User: An asparagine sits in a surface loop of my target, a zinc-dependent peptidase, and an antibody Fv is designed against that loop and the helices beside it.

The target is: MGGRTCIISLARLRQEFYGLPPDTSLFYERALKEAVHELGHLYGLLHCENPRCVMHFSNSLRDTDYKGSNFCRKCMHKLHSQE

The starting Fv is: VH: QVQLVQSGAEVKKPGSSVKVSCKASGGTSRVNIIGWVRQAPGQGLEWVGSVQVNVGITNYARKFQGRVTITADKSSNIAYMELTSLRFEDTAVYYCARIDLYIDTRTRYPRLSEKDVWGQGTTVTVSS VL: QSALTQPPSASGSPGQSVTISCTGTYNDIGNNDNISWYQQHAGKVPKLMIFEVSKRPSGVPDRFSGSKSGNTASLTVSGLQAEDEADYYCSSYFILLASEVFGGGTKLTVL

The predicted pose of the binder on its target:
């Protein structure tokens, strides 16, 4: 486990890291998903098997681009039940 | 044709450090990852960590976090794995292996190459 | 303790088929297509036999095949030959992390 709060972790989210044309909008979308995912963990959520849920574990950039930036209904329910 | 040549065998005392080198020769891929895998006598393969050579980004198995440092010198095309505070259970053959990424032309996402290149292994013996 | 679970041994007679299992989590196997199988003869470096669950590198005989169902990947060796006697390891590779986990290995005995 490393602290992924620096540029090195975010570098793997950039198109140019892989030799593709830069895409700043895509980079920020990916970064948002990572941030919300980590917030979900801070609130006690585990990984979700719904591939559209932000709590889905990403093996690759394709997984990250496929999922949304929102918690699915099940994960939202878990968050609310802790109130 | 890519080949990986590792440094020679090492005999070390408990509490000391070892640094194993892995020199890549040949090959045309610019984006490559050197992974380090060890195998204790009679045991299975165990991932230690990796470095992406072009940019020096690393990842380590949790078991080795704090004791391992993996680096790469892209000008000489050599990767290094240093393991500190050696214990008897660190006795193993340490392999480097090259993992290449390419961009899938259909999906435009990175994928692993089918190529598989391993170094010959470096035996590290920790003994008093 | 290995992240991926394999039987410690498997055996078969020449000409038979043997299947070796590799079980992990959803994140390691179920949701990951970067599953590989390595063959290792005694004293040798590992050799890639299967990648991406079911694909064979050039030069690997088609009697080696791979598949996945749920959280279990499988390597099948058909038409078993004496030279297939070796240790076999599955692995799961994570591109975004540049990390890998291995199974504990299976010693395949012929005869």
């Amino acid at each position: 486990m490393g602290g992924r709060t620096c540029i090195i972790s975010l570098a793997r989210l950039r198109q140019e890291f892989y030799g593709l044309p830069p895409d700043t909008s895509l980079f920020y979308e990916r970064a948002l998903k990572e941030a919300v995912h980590e917030l979900g963990h801070l609130y006690g959520l585990l990984h979700c098997e719904n591939p559209r849920c932000v709590m889905h574990f990403s093996n690759s950039l394709r997984d990250t681009d496929y999922k949304g930036s929102n918690f699915c209904r099940k994960c939202m329910h878990k968050l609310h039940s802790q109130e | 044709q890519v080949q990986l040549v590792q440094s020679g065998a090492e005999v070390k005392k408990p509490g000391s450090s070892v640094k194993v080198s892995c020199k890549a020769s040949g090959g045309t891929s610019r984006v490559n990852i050197i992974g380090w895998v060890r195998q204790a006598p009679g045991q299975g393969l165990e991932w230690v960590g990796s470095v992406q050579v072009n940019v020096g980004i690393t990842n380590y198995a949790r078991k080795f976090q704090g004791r391992v440092t993996i680096t790469a010198d892209k000008s000489s095309n050599i990767a290094y794995m240093e393991l500190t505070s050696l214990r008897f259970e660190d006795t193993a053959v340490y392999y480097c292996a090259r993992i290449d990424l390419y961009i899938d032309t259909r999906t435009r996402y990175p994928r692993l190459s089918e190529k598989d290149v391993w170094g010959q292994g470096t035996t590290v013996t920790v003994s008093s | 303790q290995s992240a991926l679970t394999q039987p410690p041994s498997a055996s078969g007679s020449p000409g038979q088929s043997v299947t070796i299992s590799c079980t992990g989590t959803y994140n390691d196997i179920g949701n990951n297509d970067n599953i590989s199988w390595y063959q290792q003869h005694a004293g040798k470096v590992p050799k890639l036999m299967i990648f991406e669950v079911s694909k064979r590198p050039s030069g690997v005989p088609d009697r080696f095949s791979g598949s996945k169902s749920g959280n279990t990947a499988s390597l099948t060796v058909s038409g078993l030959q004496a030279e297939d006697e070796a240790d076999y390891y599955c692995s799961s590779y994570f591109i975004l992390l540049a990390s890998e986990v291995f199974g504990g290995g299976t010693k395949l005995t012929v005869l």

How do they meet?

Model: That asparagine is N59. Target residues go unprefixed, H: and L: mark the antibody's heavy and light chains, and numbering is sequential along each chain. The light chain lies along H56 to S60, while the heavy chain covers F17, Y18, L61 and R62. All structures and binding effects here are predictions, not measurements, and may be mistaken. Each mutant is built on the best design so far, the template.

User: L:A98 in CDR-L3 only grazes R12. Does L:A98P leave affinity intact?

Model: No, predicted affinity drops sharply, and no reliable binding pose emerges. With so little contact to lose, proline probably acts by distorting the loop.

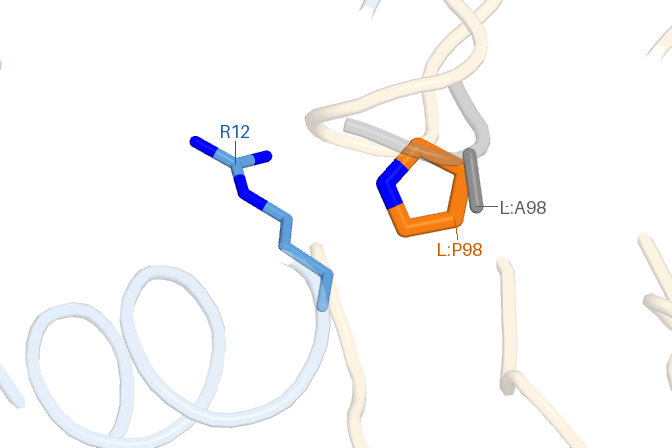
L:A98P is shown near R12, with the old side chain gray, the new one orange and target residues blue. Only one of the repeated predictions is pictured each time, with dashes for its possible hydrogen bonds; the text follows the consensus of the predictions, so the two can differ.

User: H:Y109 in CDR-H3 rests against L61, R62 and D65, and hydrogen-bonds to D65. What is the expected outcome of H:Y109R?

Model: Probably greatly diminished binding. The complex cannot be modelled with confidence. Arginine could pair with D65, but likely misses the ring's packing and brings positive charge near R62.

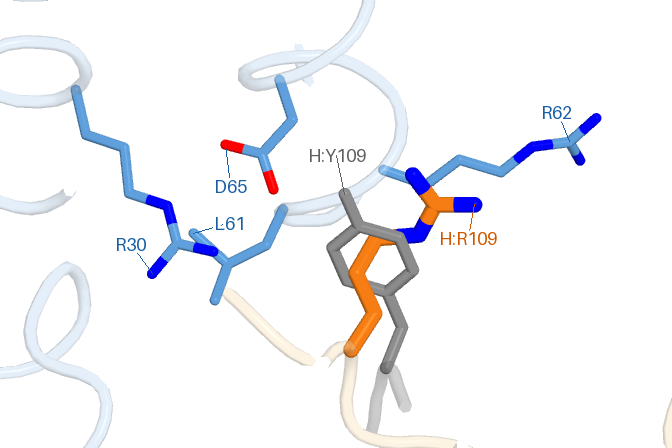
H:Y109R is shown with target L61, R62 and D65.

User: L:I95 makes a backbone-to-backbone hydrogen bond with N59. What happens to affinity with L:I95Q?

Model: Predicted affinity rises, and this becomes the template. Glutamine keeps that bond, adds another from its backbone to N59 and packs against S60. A flexible polar side chain may suit this polar loop.

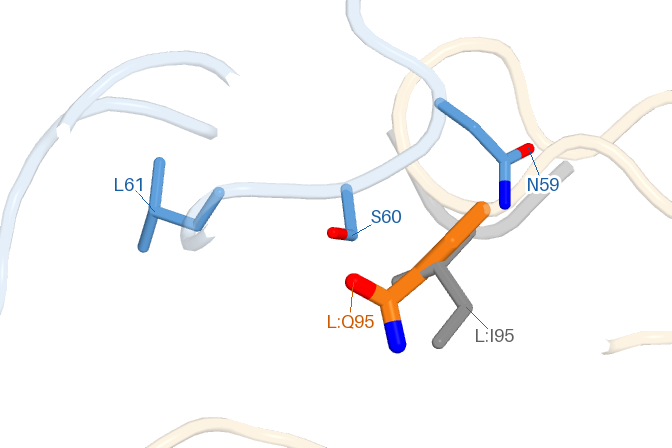
L:I95Q is shown with target N59, S60 and L61.

User: H:Q52 bonds to R12 and touches F17, while L:Q95 holds N59 and S60. Is H:Q52N + L:Q95T bad news for binding?

Model: Yes, the prediction is weaker binding. H:N52 keeps F17 but loses R12, and L:T95 retains only the backbone pairing with N59. Other contacts come and go. Shorter side chains may reach less well, though neither mutation can be blamed alone.

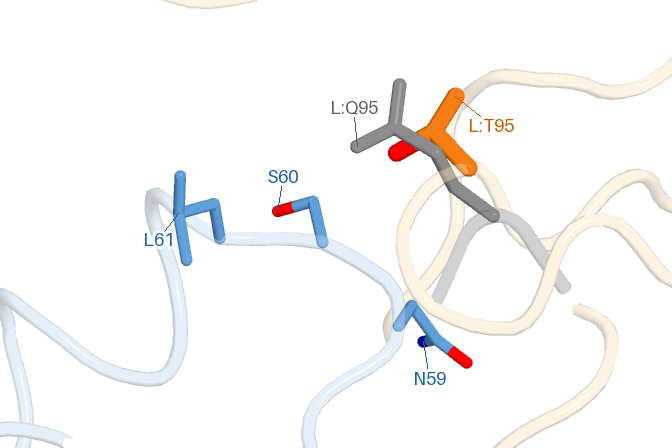
L:Q95T is shown with target N59, S60 and L61.

User: L:N32 in CDR-L1 touches and hydrogen-bonds to N59. Assess whether L:N32T damages binding.

Model: It doesn't; modelled binding improves, so the template takes it. Threonine keeps both contacts, and L:N34 and the L:Y93 backbone gain bonds to N59. L:N31 loses its bond to the F57 backbone but packs against H56. The compact threonine may help its neighbours settle around N59.

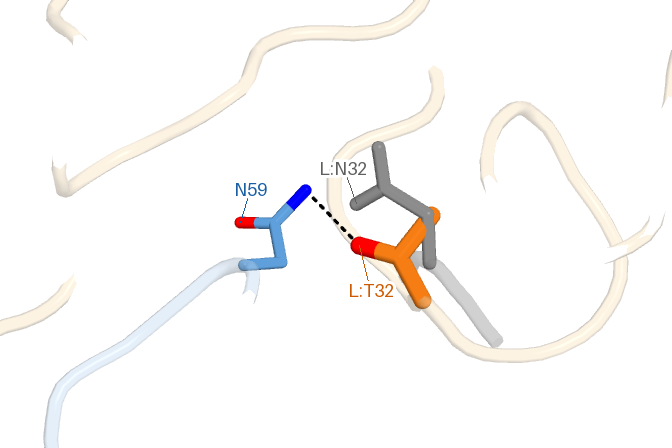
L:N32T is shown with target N59.

User: With L:N31 now leaning on H56, does L:N31D leave affinity intact?

Model: No, computed affinity drops steeply. Aspartate hydrogen-bonds to H56, but L:Y26 loses its hold on that histidine and L:T32 stops packing against N59. The new charge may disturb this polar network.

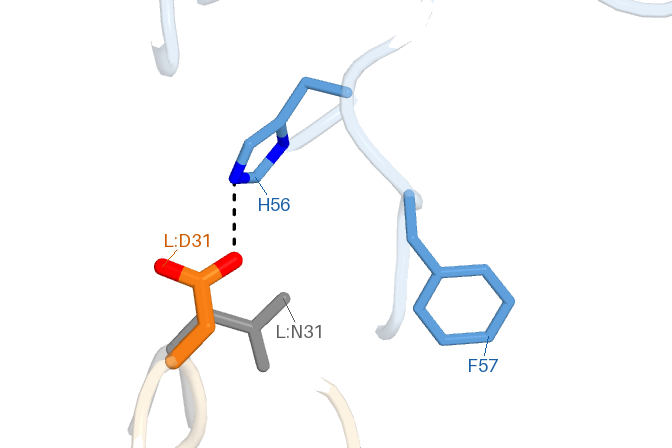
L:N31D is shown with target H56 and F57.

User: L:L96 nestles against S58, N59, S60 and L61, its backbone bonding to R12 and N59. What is the expected outcome of L:L96F?

Model: Probably much weaker binding. Phenylalanine keeps the backbone bonds and trades S58 for L13, while CDR-H1 loses packing against F17 and Y18. The larger ring may shift how the whole Fv sits.

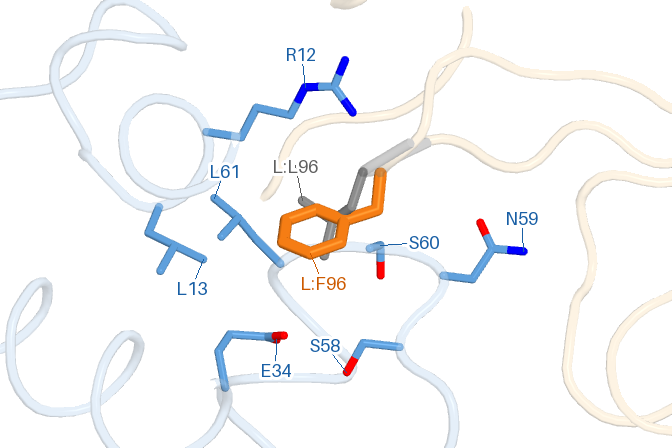
L:L96F is shown with target R12, L13 and S58 through L61.

User: L:Q95 bonds to N59 through its backbone and touches S60. What happens to affinity with L:Q95H?

Model: Predicted affinity falls a long way. Histidine keeps the same contacts, so they don't explain it, although the heavy chain loses some packing against F17, Y18 and R62.

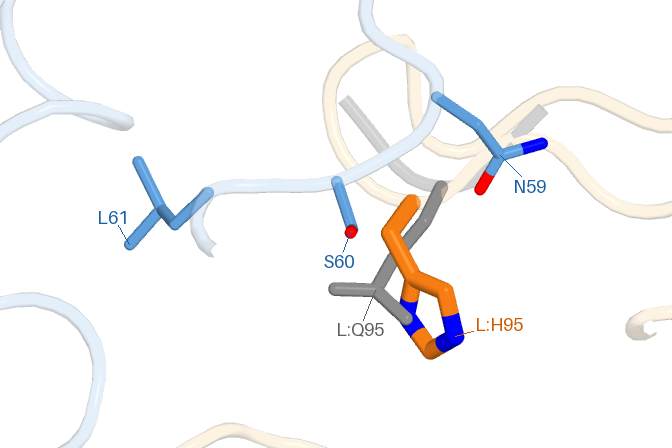
L:Q95H is shown with target N59, S60 and L61.

User: L:Y26 packs against and bonds to both E49 and H56, and L:F94 lies against F57. Is L:Y26N + L:F94L bad news?

Model: Yes, very bad news for predicted binding. L:N26 hardly reaches E49 and loses H56. L:L94 still meets F57, but L:L97 no longer does. Losing the tyrosine's reach is a plausible cause, but the pair doesn't isolate it.

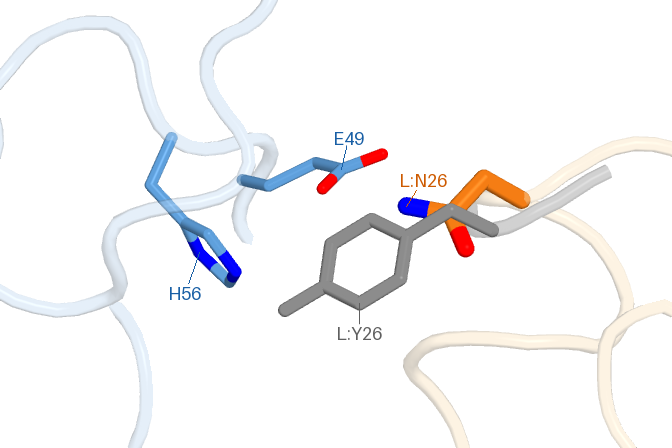
L:Y26N is shown with target E49 and H56.

User: H:I57 in CDR-H2 touches I8, while L:L97 touches F57 and bonds to R12 through its backbone. Assess whether H:I57W + L:L97Y damages binding.

Model: It doesn't; predicted binding improves, and both enter the template. H:W57 spreads over S9, R12 and F17, L:Y97 keeps F57 without the R12 bond, and H:Q52 gains a bond to the F17 backbone. Broader aromatic surfaces may outweigh packing lost in CDR-H1 and CDR-L1, though the credit belongs to the pair.

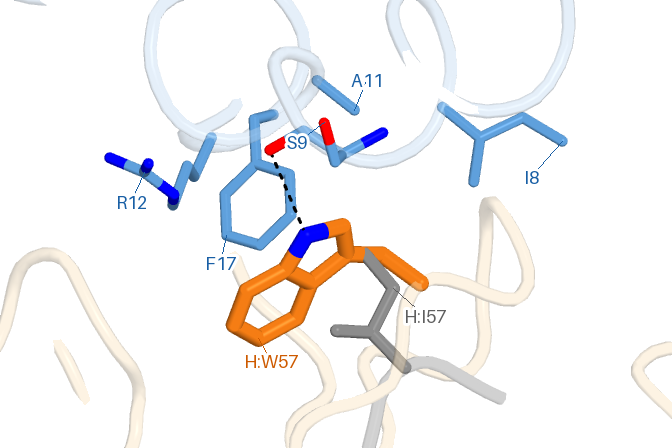
H:I57W is shown with target I8, S9, R12 and F17.

User: H:V31 in CDR-H1 sits against Y18. Does H:V31K leave affinity intact?

Model: No, modelled affinity drops. Lysine touches both F17 and Y18, but H:Q52 loses its bond to F17 and H:W57 its packing there. The longer side chain may displace better contacts.

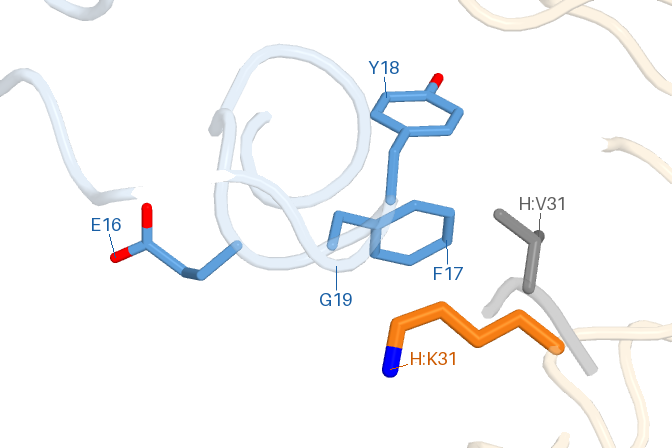
H:V31K is shown with target F17 and Y18.

User: H:L101 in CDR-H3 contacts Y18, and the L:Y93 backbone bonds to N59. What is the expected outcome of H:L101A + L:Y93R?

Model: Probably severely diminished binding. Alanine only brushes Y18, arginine makes no lasting target contact, and L:T32 loses packing against N59. Two patches seem to loosen at once, despite new CDR-H3 contacts with Y18 and L20.

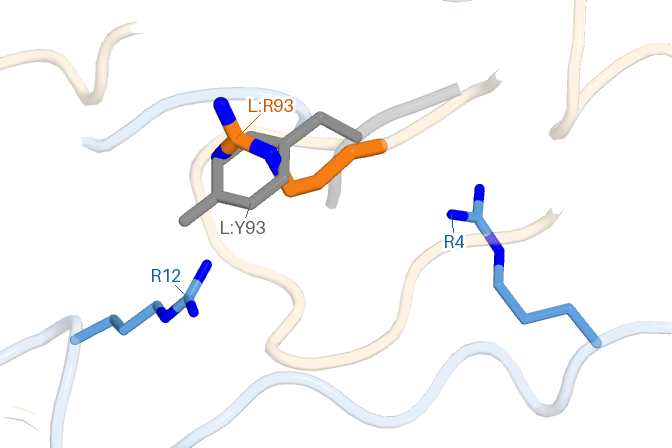
L:Y93R is shown with target R4 and R12, the old binder overlaid on the new pose.

User: H:R30 bonds to the G19 backbone, and H:P110 packs against Y18 and L61. What happens to affinity with H:R30L + H:P110D?

Model: Computed affinity falls heavily, with no trustworthy pose to inspect. Leucine's side chain cannot hydrogen-bond, and aspartate puts charge against a hydrophobic patch; either could be responsible.

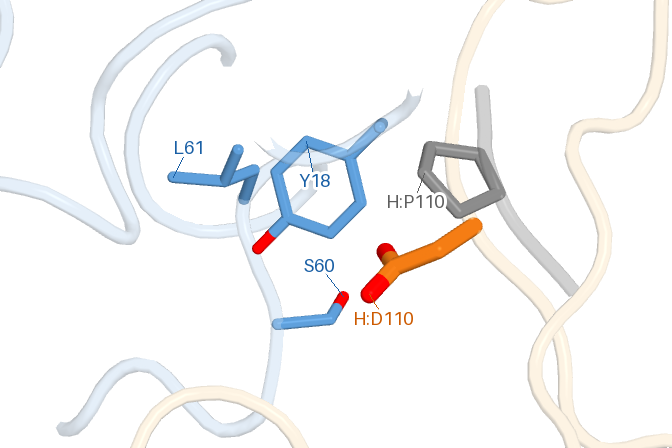
H:P110D is shown with target Y18, S60 and L61.

User: H:R108 scarcely meets L20, and L:F94 rests on F57. Is H:R108I + L:F94W bad news?

Model: Yes, binding is predicted to be far weaker. Isoleucine packs against L20 and tryptophan keeps F57, so the local contacts offer little explanation. Farther off, F17 loses its bond to H:Q52 and its packing with H:W57.

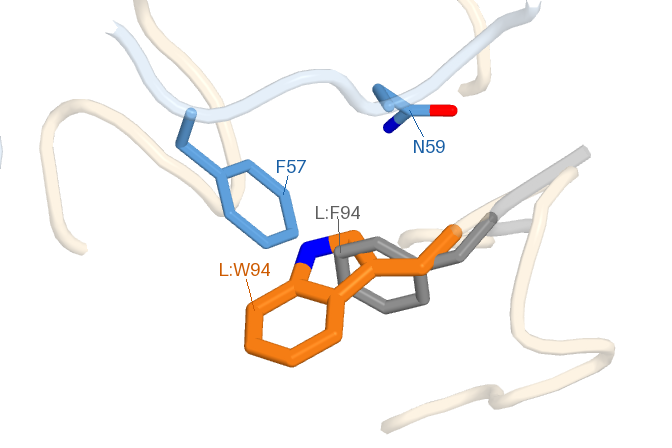
L:F94W is shown with target F57 and N59.

User: H:Y109 still holds L61, R62 and D65, and L:Y97 touches F57. Assess whether H:Y109W + L:Y97M damages binding.

Model: It does; predicted binding suffers badly, and the Fv has no dependable placement. Tryptophan is bulkier than tyrosine and, like arginine, lacks its hydroxyl. That suggests a specific fit near D65, though the methionine may contribute too.

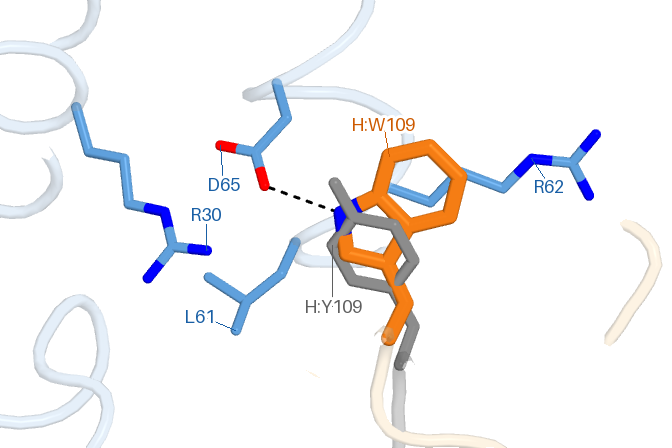
H:Y109W is shown with target L61, R62 and D65.

User: Which design comes out best?

Model: The one carrying L:I95Q + L:N32T + H:I57W + L:L97Y, which has a confidently modelled interface and is predicted to bind far better than the start.

Its sequence is: VH: QVQLVQSGAEVKKPGSSVKVSCKASGGTSRVNIIGWVRQAPGQGLEWVGSVQVNVGWTNYARKFQGRVTITADKSSNIAYMELTSLRFEDTAVYYCARIDLYIDTRTRYPRLSEKDVWGQGTTVTVSS VL: QSALTQPPSASGSPGQSVTISCTGTYNDIGNTDNISWYQQHAGKVPKLMIFEVSKRPSGVPDRFSGSKSGNTASLTVSGLQAEDEADYYCSSYFQLYASEVFGGGTKLTVL

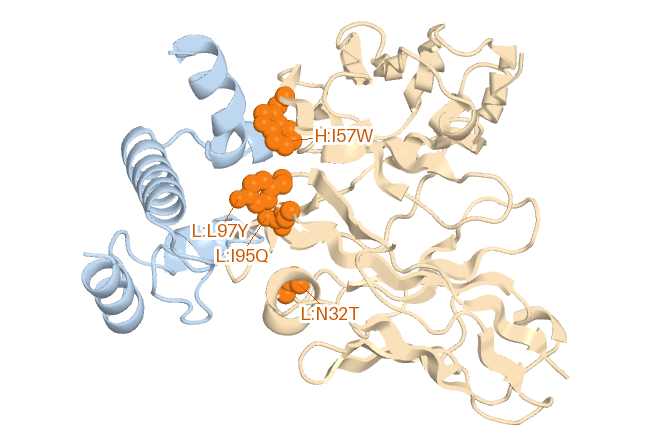
The final complex is shown with the target pale blue, the binder pale orange and the mutated side chains as orange spheres.

User: What does this target want from a binder?

Model: The predictions favor a hydrogen-bond network around N59, made by small polar residues at L:T32 and L:N34 and the backbones of L:Y93, L:Q95 and L:L96. Glutamine does best of the residues tried at L:95, and leucine beats phenylalanine at L:96. Aromatic side chains flank this network, with L:Y26 on E49 and L:F94 and L:Y97 on F57.

On the helices, they favor broad packing from H:W57 across S9, R12 and F17, a polar H:Q52 reaching the F17 backbone, nonpolar H:V31, H:L101 and H:P110 around Y18, and tyrosine at H:109 beside D65. Several of these preferences rest only on paired mutations.

They argue against proline at L:98, charge at L:31, H:31 or H:109, and rings at L:95 or L:96. They also warn against gaining one local contact at the cost of those already made around F17 and N59.